Biochemist: The target is an Asp23/Gls24 family envelope stress response protein from the Terrabacteria group.

Target sequence: MGKPKTLIQAKDLGRIEVSRRVVATIAGHAAAGCYGVVGMAARGLRDGLAERLHRDNMHRGVEVEVREDGIAIALYVIVEFGTRVSEVANNLTSAVRYAVERTLGLPVVEVSVNVQGIHVSGSG

Starting minibinder: SEEEKIIKEIRKELKEMLKELEKLKKDIKSEKVKALIEALIEVITNVLKNIDDIEVELLKYILKDLKDEFKEIKKKVEKANNQ

Co-folded model of the target and the binder:
Amino acid sequence: MGKPKTLIQAKDLGRIEVSRRVVATIAGHAAAGCYGVVGMAARGLRDGLAERLHRDNMHRGVEVEVREDGIAIALYVIVEFGTRVSEVANNLTSAVRYAVERTLGLPVVEVSVNVQGIHVSGSG
Amino acid sequence: SEEEKIIKEIRKELKEMLKELEKLKKDIKSEKVKALIEALIEVITNVLKNIDDIEVELLKYILKDLKDEFKEIKKKVEKANNQ
Repeated sequence: MGKPKTLIQAKDLGRIEVSRRVVATIAGHAAAGCYGVVGMAARGLRDGLAERLHRDNMHRGVEVEVREDGIAIALYVIVEFGTRVSEVANNLTSAVRYAVERTLGLPVVEVSVNVQGIHVSGSG
Repeated sequence: SEEEKIIKEIRKELKEMLKELEKLKKDIKSEKVKALIEALIEVITNVLKNIDDIEVELLKYILKDLKDEFKEIKKKVEKANNQ
């Protein structure tokens, strides 16, 4: 009776580690390609930041939680000034859910969008 | 096309990784490490099933993640064999 708890925990940890890394990569790539999104935000970036994280680091703007009923994703983005944030957030949610579910076949039960900054283009 | 050549190479790398993971799974005694191997096999299998629907740039980043996980699993296999 005591062995099943240990085996279940080890199996869950392995699934969590592998899924989290790949999900973050997929989600970050999908989010960065959405209209109105300037780029993913790294922790510590603020107003006047670089235009976006490098393509190699987009996953750093994504937090992933593996739950019993599926995957919860939190996105940290910089949006373009003058876009409708609610519309950008809705499009982000749809695009990220589609990309993760299509690629991995894992259910996405929540997507949250956290706007870390607003970018104003200098070219008018 | 150039994209088709890249996808073909990634598919080959994923299949080779899968073959090695199946060998490691057969020889491993640790249930913890076996679960990690099985998890990685599942992810690679799903990516292969959907590979033609994945944009090439994203597929390159996924491959990098999977290679990194494979390296970590080999370290854990080595550690488990010392116990």

Structural biologist: All the structures and changes in binding here come from computation, not measurement.

Biochemist: What does E55M do to the binder?

Structural biologist: Glu55, in a binder loop, only grazes target His29. The candidate ranks worse than the starting design, which remains the baseline. Met55 rests against His29, and binder Tyr61 gains contact with target Met58, so the contacts don't explain the decline.

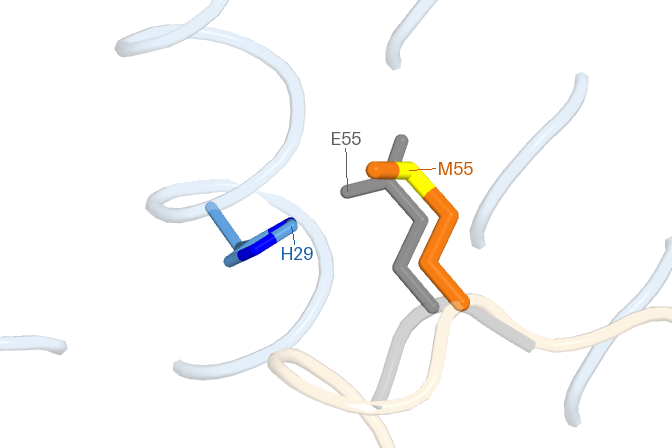
E55M is shown beside target His29, with the old side chain gray, the new one orange and target residues blue. These views use one predicted model apiece and draw its polar contacts as dashes; the description keeps to bonds found in a majority of the models.

Biochemist: What about D65R?

Structural biologist: Asp65, on binder helix 3, hydrogen-bonds to target Thr25. With arginine, the modelled interaction gets weaker. The candidate can't be placed reliably, but a long, positive side chain may lose that bond and sit poorly near target Arg21.

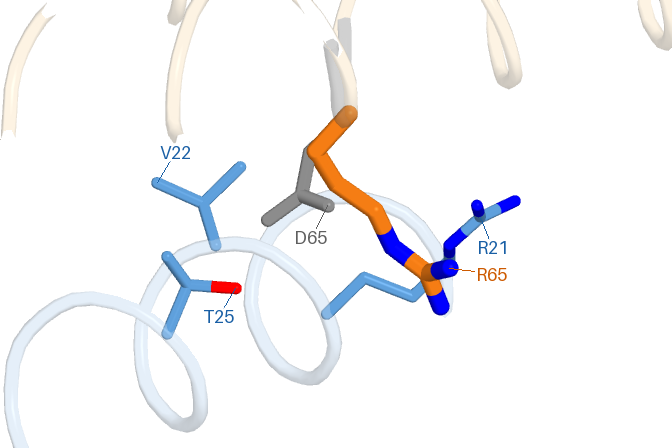
D65R is overlaid on the baseline pose, with target Arg21, Val22 and Thr25.

Biochemist: And N46R?

Structural biologist: Asn46, on binder helix 2, lies against target Leu104 and hydrogen-bonds to its backbone. The mutation is predicted to improve binding and enters the baseline. Arg46 bonds to the backbones of target Leu104 and Gly105 and contacts Leu104 and Leu106. Binder Asn50 also settles against target Thr103, although binder Glu42 loses its salt bridge to target Arg15. Arginine's reach and multiple hydrogen-bond donors probably suit the backbone carbonyls where this target helix ends.

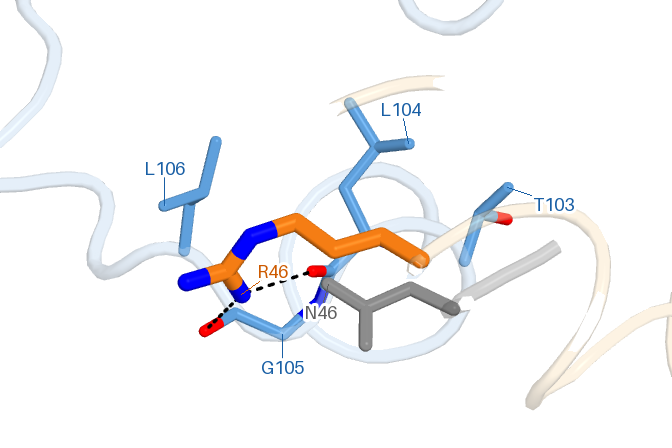
N46R is shown with target Thr103, Leu104, Gly105 and Leu106.

Biochemist: How does L36Q compare with that baseline?

Structural biologist: Leu36, on binder helix 2, just brushes target Gly14. The ranking is about level, so leucine stays. Gln36 makes only glancing contact with target Val18, suggesting that neither side chain contributes much in this setting.

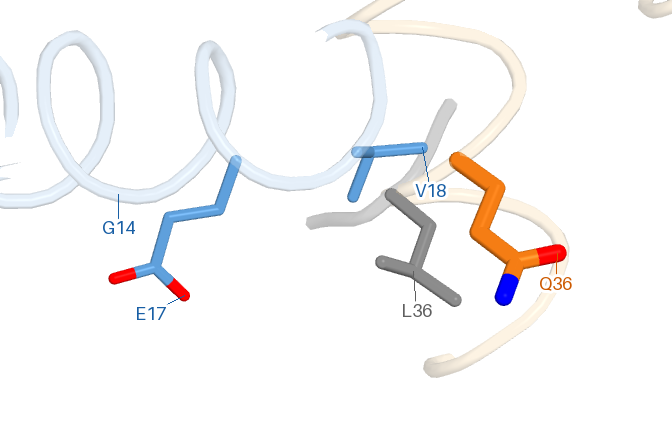
L36Q appears with target Gly14, Glu17 and Val18.

Biochemist: What happens with E57D?

Structural biologist: Glu57, on binder helix 3, forms a salt bridge with target Arg55. Predicted binding is essentially unchanged, and the baseline stands. The shorter aspartate has no consistent target partner, while binder Glu42 regains its bridge to target Arg15. The changes may offset each other, or both bridges may matter little.

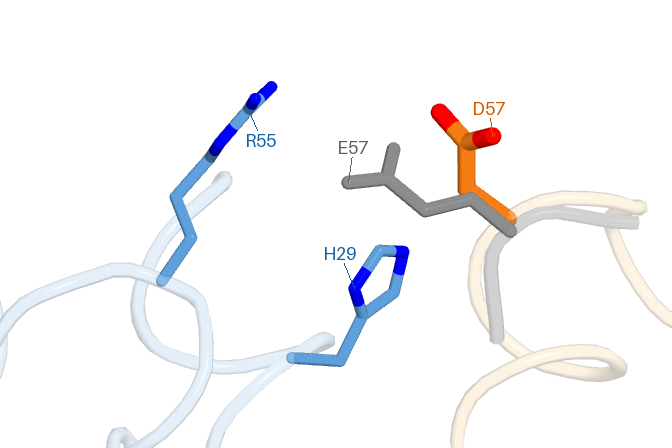
E57D is drawn with target His29 and Arg55.

Biochemist: How does D65F fare?

Structural biologist: In this baseline, binder Asp65 lies against target Arg21 and Thr25, with a salt bridge to the first and a hydrogen bond to the second. The candidate ranks worse and is dropped. Phe65 touches target Arg21, Val22 and Thr25 but makes neither polar interaction. Binder Ala35 gains contact with target Lys11, while binder Leu66 loses target Val22. Taken with D65R, this suggests the site prefers a small acid to a bulky side chain.

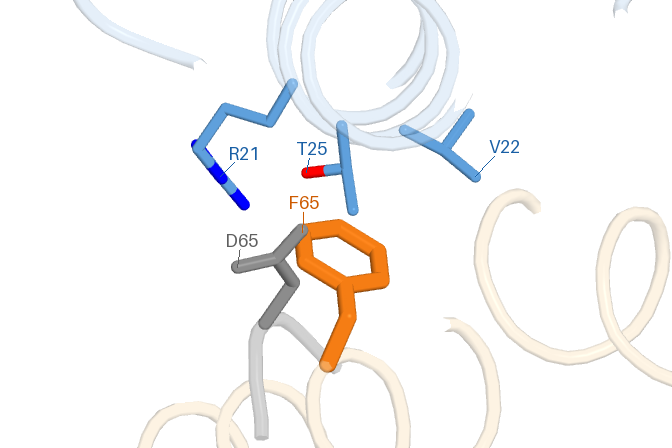
D65F is shown with target Arg21, Val22 and Thr25.

Biochemist: And E31L?

Structural biologist: Glu31, on binder helix 2, has no persistent contact with the target. The modelled interaction stays about the same, and the mutation isn't kept. Leucine finds no lasting partner either, so the position probably lies outside the binding surface.

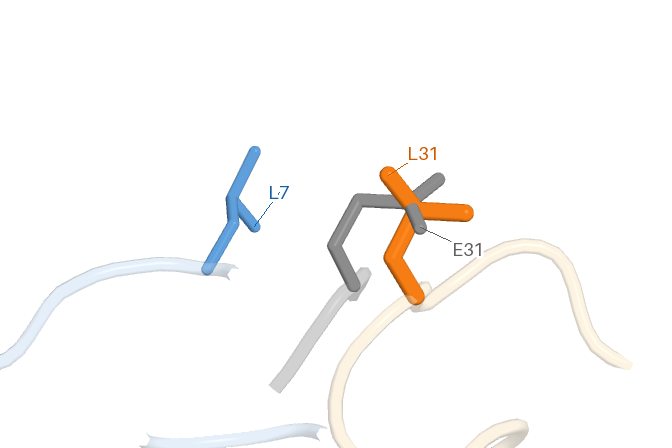
E31L appears with target Leu7.

Biochemist: What comes of L66Y?

Structural biologist: Leu66, on binder helix 3, sits against target Val22. Tyrosine is predicted to impair binding severely, so leucine stays. No dependable pose emerges, but a larger ring with a polar hydroxyl may fit this hydrophobic spot badly.

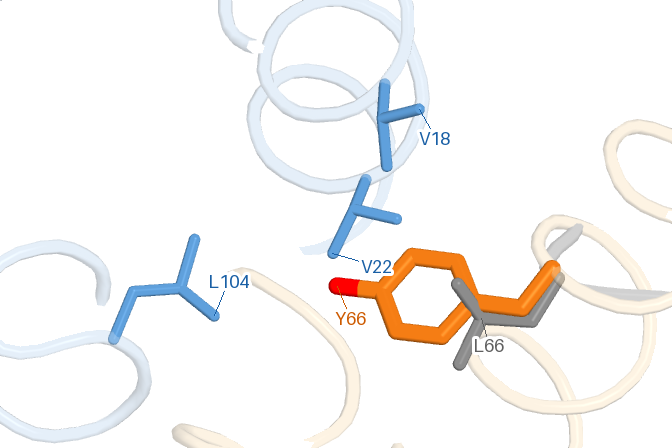
L66Y is superimposed on the baseline pose, with target Val18, Val22 and Leu104.

Biochemist: What about the pair E31Y/E55N?

Structural biologist: Binder Glu31 has no regular partner, while Glu55 hydrogen-bonds to target His29 in this baseline. The modelled interaction gets weaker, and neither mutation is kept. Neither new side chain holds a target contact, although binder Asn50 gains a hydrogen bond to the backbone of target Arg102, and binder Tyr61 gains one to target Asp56. Losing the His29 bond is a plausible cause, since position 31 tolerates leucine, but tyrosine there could also contribute.

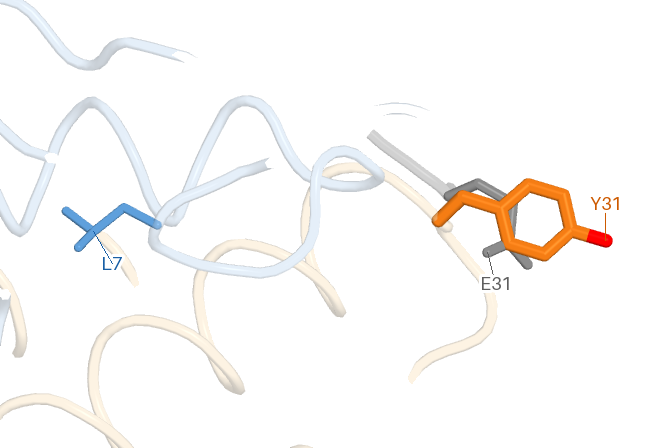
E31Y, from E31Y/E55N, is drawn with target Leu7.

Biochemist: And R46Y/L58A?

Structural biologist: Binder Arg46 bonds to the backbones of target Leu104 and Gly105 and touches Leu104 and Leu106. Leu58, on binder helix 3, rests on target Ile26 and His29. This candidate ranks far worse, leaving the baseline intact. Its pose is too uncertain to assign contacts. It removes both arginine's donors and much of a hydrophobic side chain, and either change, or both, could be responsible.

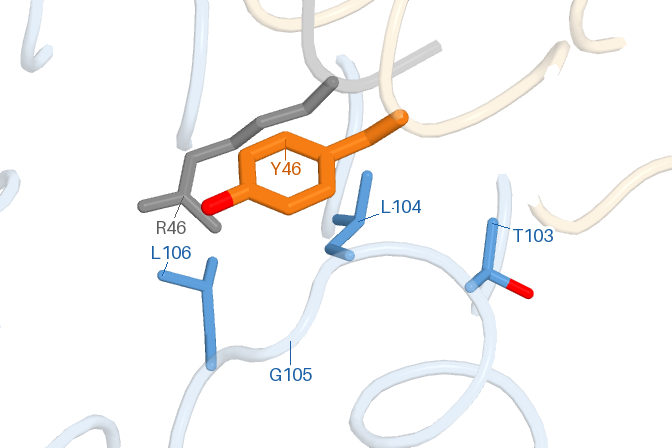
R46Y, from R46Y/L58A, appears with target Thr103, Leu104, Gly105 and Leu106.

Biochemist: What does A39G do?

Structural biologist: Ala39, on binder helix 2, contacts target Arg15. The modelled interaction gets stronger, so Gly39 joins Arg46 in the baseline. Glycine only skims target Ile16 and Glu17, which doesn't account for the gain. It usually costs helix stability, but removing the methyl group may let the two surfaces fit together more comfortably.

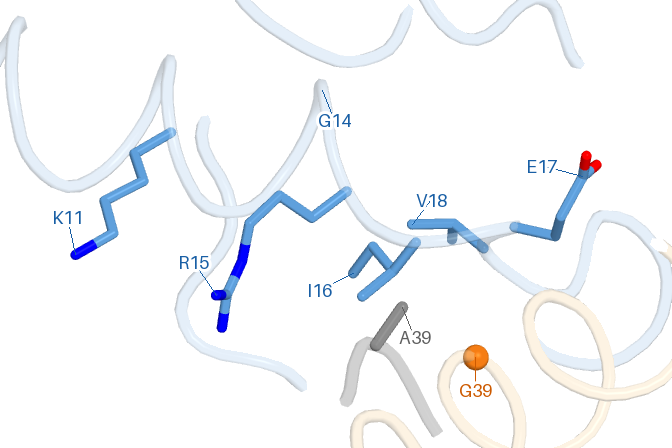
A39G is shown with target Lys11, Gly14, Arg15, Ile16, Glu17 and Val18.

Biochemist: How about D53E?

Structural biologist: Asp53, at the end of binder helix 2, touches target Arg102. The candidate ranks about the same and isn't adopted. The longer glutamate does form a salt bridge with Arg102, but the cost of shedding water and ordering flexible side chains may cancel the benefit.

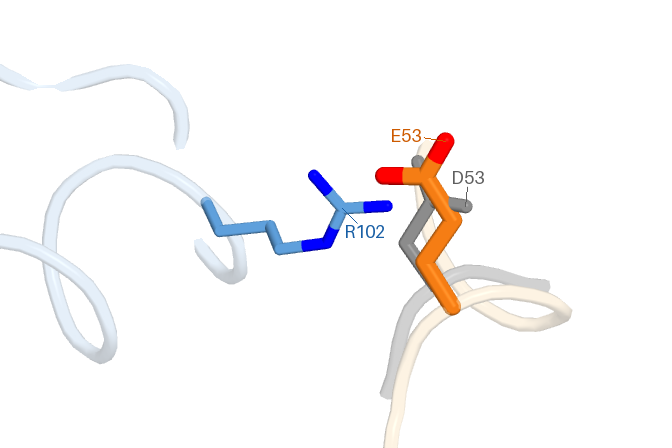
D53E is drawn beside target Arg102.

Biochemist: What happens with R46G?

Structural biologist: Binder Arg46 still contacts target Leu104 and Leu106 and bonds to the backbone at Leu104 and Gly105. Predicted binding falls sharply, so arginine stays. Gly46 scarcely reaches target Thr103, and binder Asn50 stops packing against that residue. Binder Ala35 and Leu40 gain contacts with target Ala10 and Val18, respectively. This single mutation supports a role for arginine's reach, though a second glycine might also loosen helix 2.

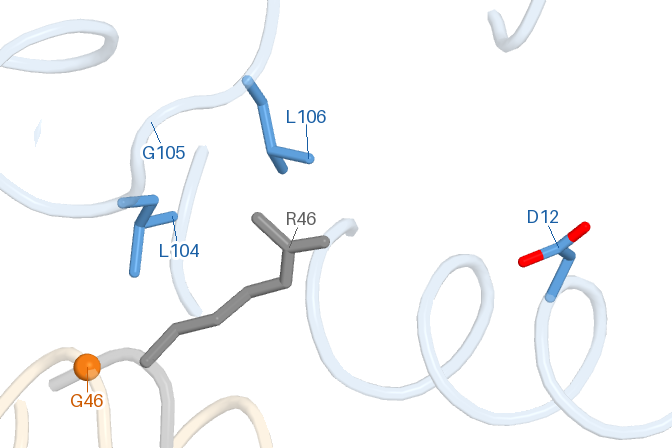
R46G appears with target Asp12, Leu104, Gly105 and Leu106.

Biochemist: And I62F?

Structural biologist: Ile62, on binder helix 3, nestles against target Val22 and Ile26. The modelled interaction becomes much weaker, and the candidate is set aside. Without a trustworthy pose, I can only infer that the rigid ring is too large or the wrong shape for this patch.

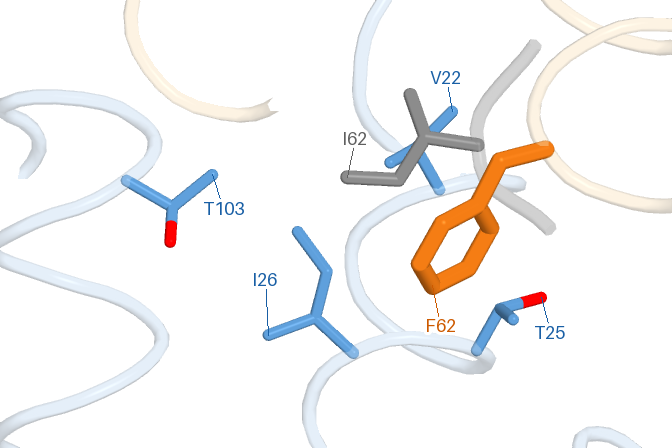
I62F is shown with target Val22, Thr25, Ile26 and Thr103.

Biochemist: Where does N50W rank?

Structural biologist: Asn50, on binder helix 2, lies against target Thr103 and hydrogen-bonds to its backbone. Tryptophan ranks far worse, so asparagine remains. Trp50 rests on target Arg102 instead, without that bond. Binder Arg46 loses contact with target Leu106, while binder Tyr61 gains target Arg55. The bulky ring probably both sacrifices a well-placed polar contact and disturbs its neighbours.

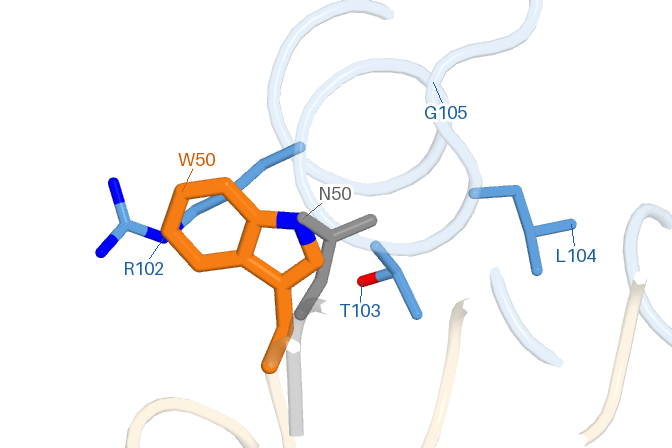
N50W is drawn with target Arg102, Thr103, Leu104 and Gly105.

Biochemist: What about A35I/I54L?

Structural biologist: Ala35, on binder helix 2, makes slight contact with target Glu17, and Ile54, in the binder loop, sits on target Thr103. The pair is predicted to improve binding, and both mutations enter the baseline. Ile35 reaches target Ala10, while Leu54 keeps the Thr103 contact. Binder Leu36, Glu42 and Asp65 gain packing against target Val18, Arg15 and Val22, respectively, while binder Val43, Arg46 and Asn50 lose it against target Val22, Leu106 and Thr103. The binder may be settling into a better overall fit, but neither mutation can be credited alone.

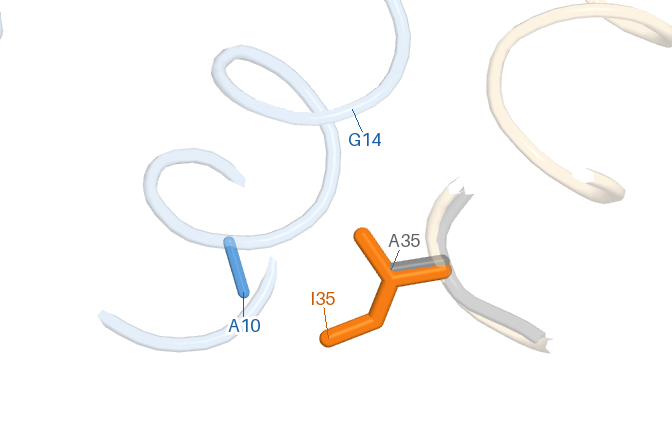
A35I, from A35I/I54L, appears with target Ala10 and Gly14, with the previous binder overlaid on the new pose.

Biochemist: How does L36A/E55R fare?

Structural biologist: Binder Leu36 now lies against target Glu17 and Val18, and binder Glu55 hydrogen-bonds to target His29. The modelled interaction gets far weaker, and both mutations are discarded. Ala36 hardly reaches Val18, and Arg55 has no stable target partner. Binder Leu66 loses target Val22, although binder Arg46 and Asp53 gain contacts with target Leu106 and Arg102, respectively. Lost hydrophobic packing and the missing His29 bond could both matter, but their effects can't be separated.

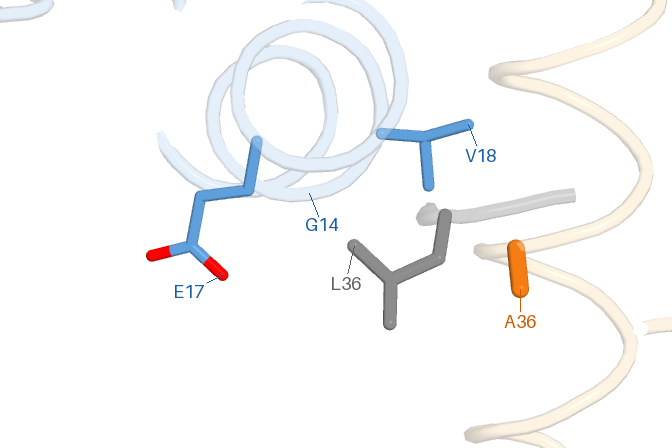
L36A, from L36A/E55R, is shown with target Gly14, Glu17 and Val18.

Biochemist: Which design is best overall?

Structural biologist: The one carrying A35I/A39G/N46R/I54L. It ranks far better than the start, and its interface is predicted with confidence.

Its sequence is: SEEEKIIKEIRKELKEMLKELEKLKKDIKSEKVKILIEGLIEVITRVLKNIDDLEVELLKYILKDLKDEFKEIKKKVEKANNQ

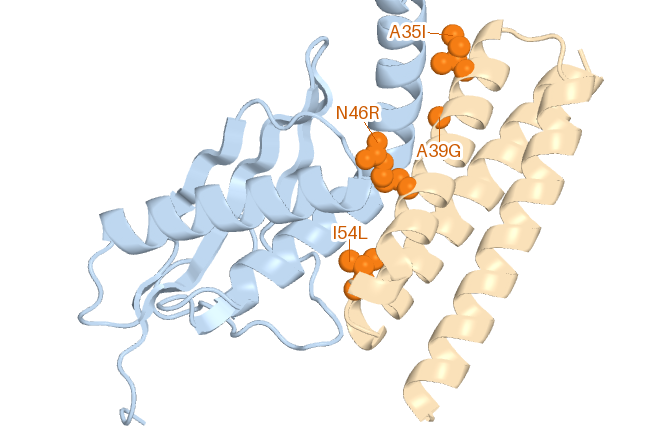
The final complex has the target in pale blue and the binder in pale orange, with orange spheres marking the side chains changed by A35I/A39G/N46R/I54L.

Biochemist: So what does this target want from a binder?

Structural biologist: The predictions favor two helices presenting closely fitted aliphatic side chains, flanked by specific polar groups. On binder helix 3, Leu58, Ile62 and Leu66 cover the target surface formed by Val22, Thr25, Ile26 and His29. Binder position 65 does best with a small acid that bonds to target Thr25 beside Arg21.

On binder helix 2, they favor a compact hydrogen-bonding residue at 50, with asparagine meeting the backbone of target Arg102 and Thr103, and a long arginine at 46 against target Leu104. Arginine's exact role is less certain, because its backbone bonds aren't evident in the final model, where it lies near the like charge of target Arg15. Glycine is preferred at 39, and Ile35 and Leu54 are favored as a pair, with binder Leu36 then resting on target Glu17 and Val18. In the binder loop, glutamate at 55 suits target His29: every candidate replacing it ranks worse, though only one changes it alone.

The predictions argue against aromatic rings at binder positions 50, 62, 65 and 66, arginine at 65, and removing the side chain at 46. They show little to gain from leucine at 31 or from swapping one acid for the other at 53 or 57.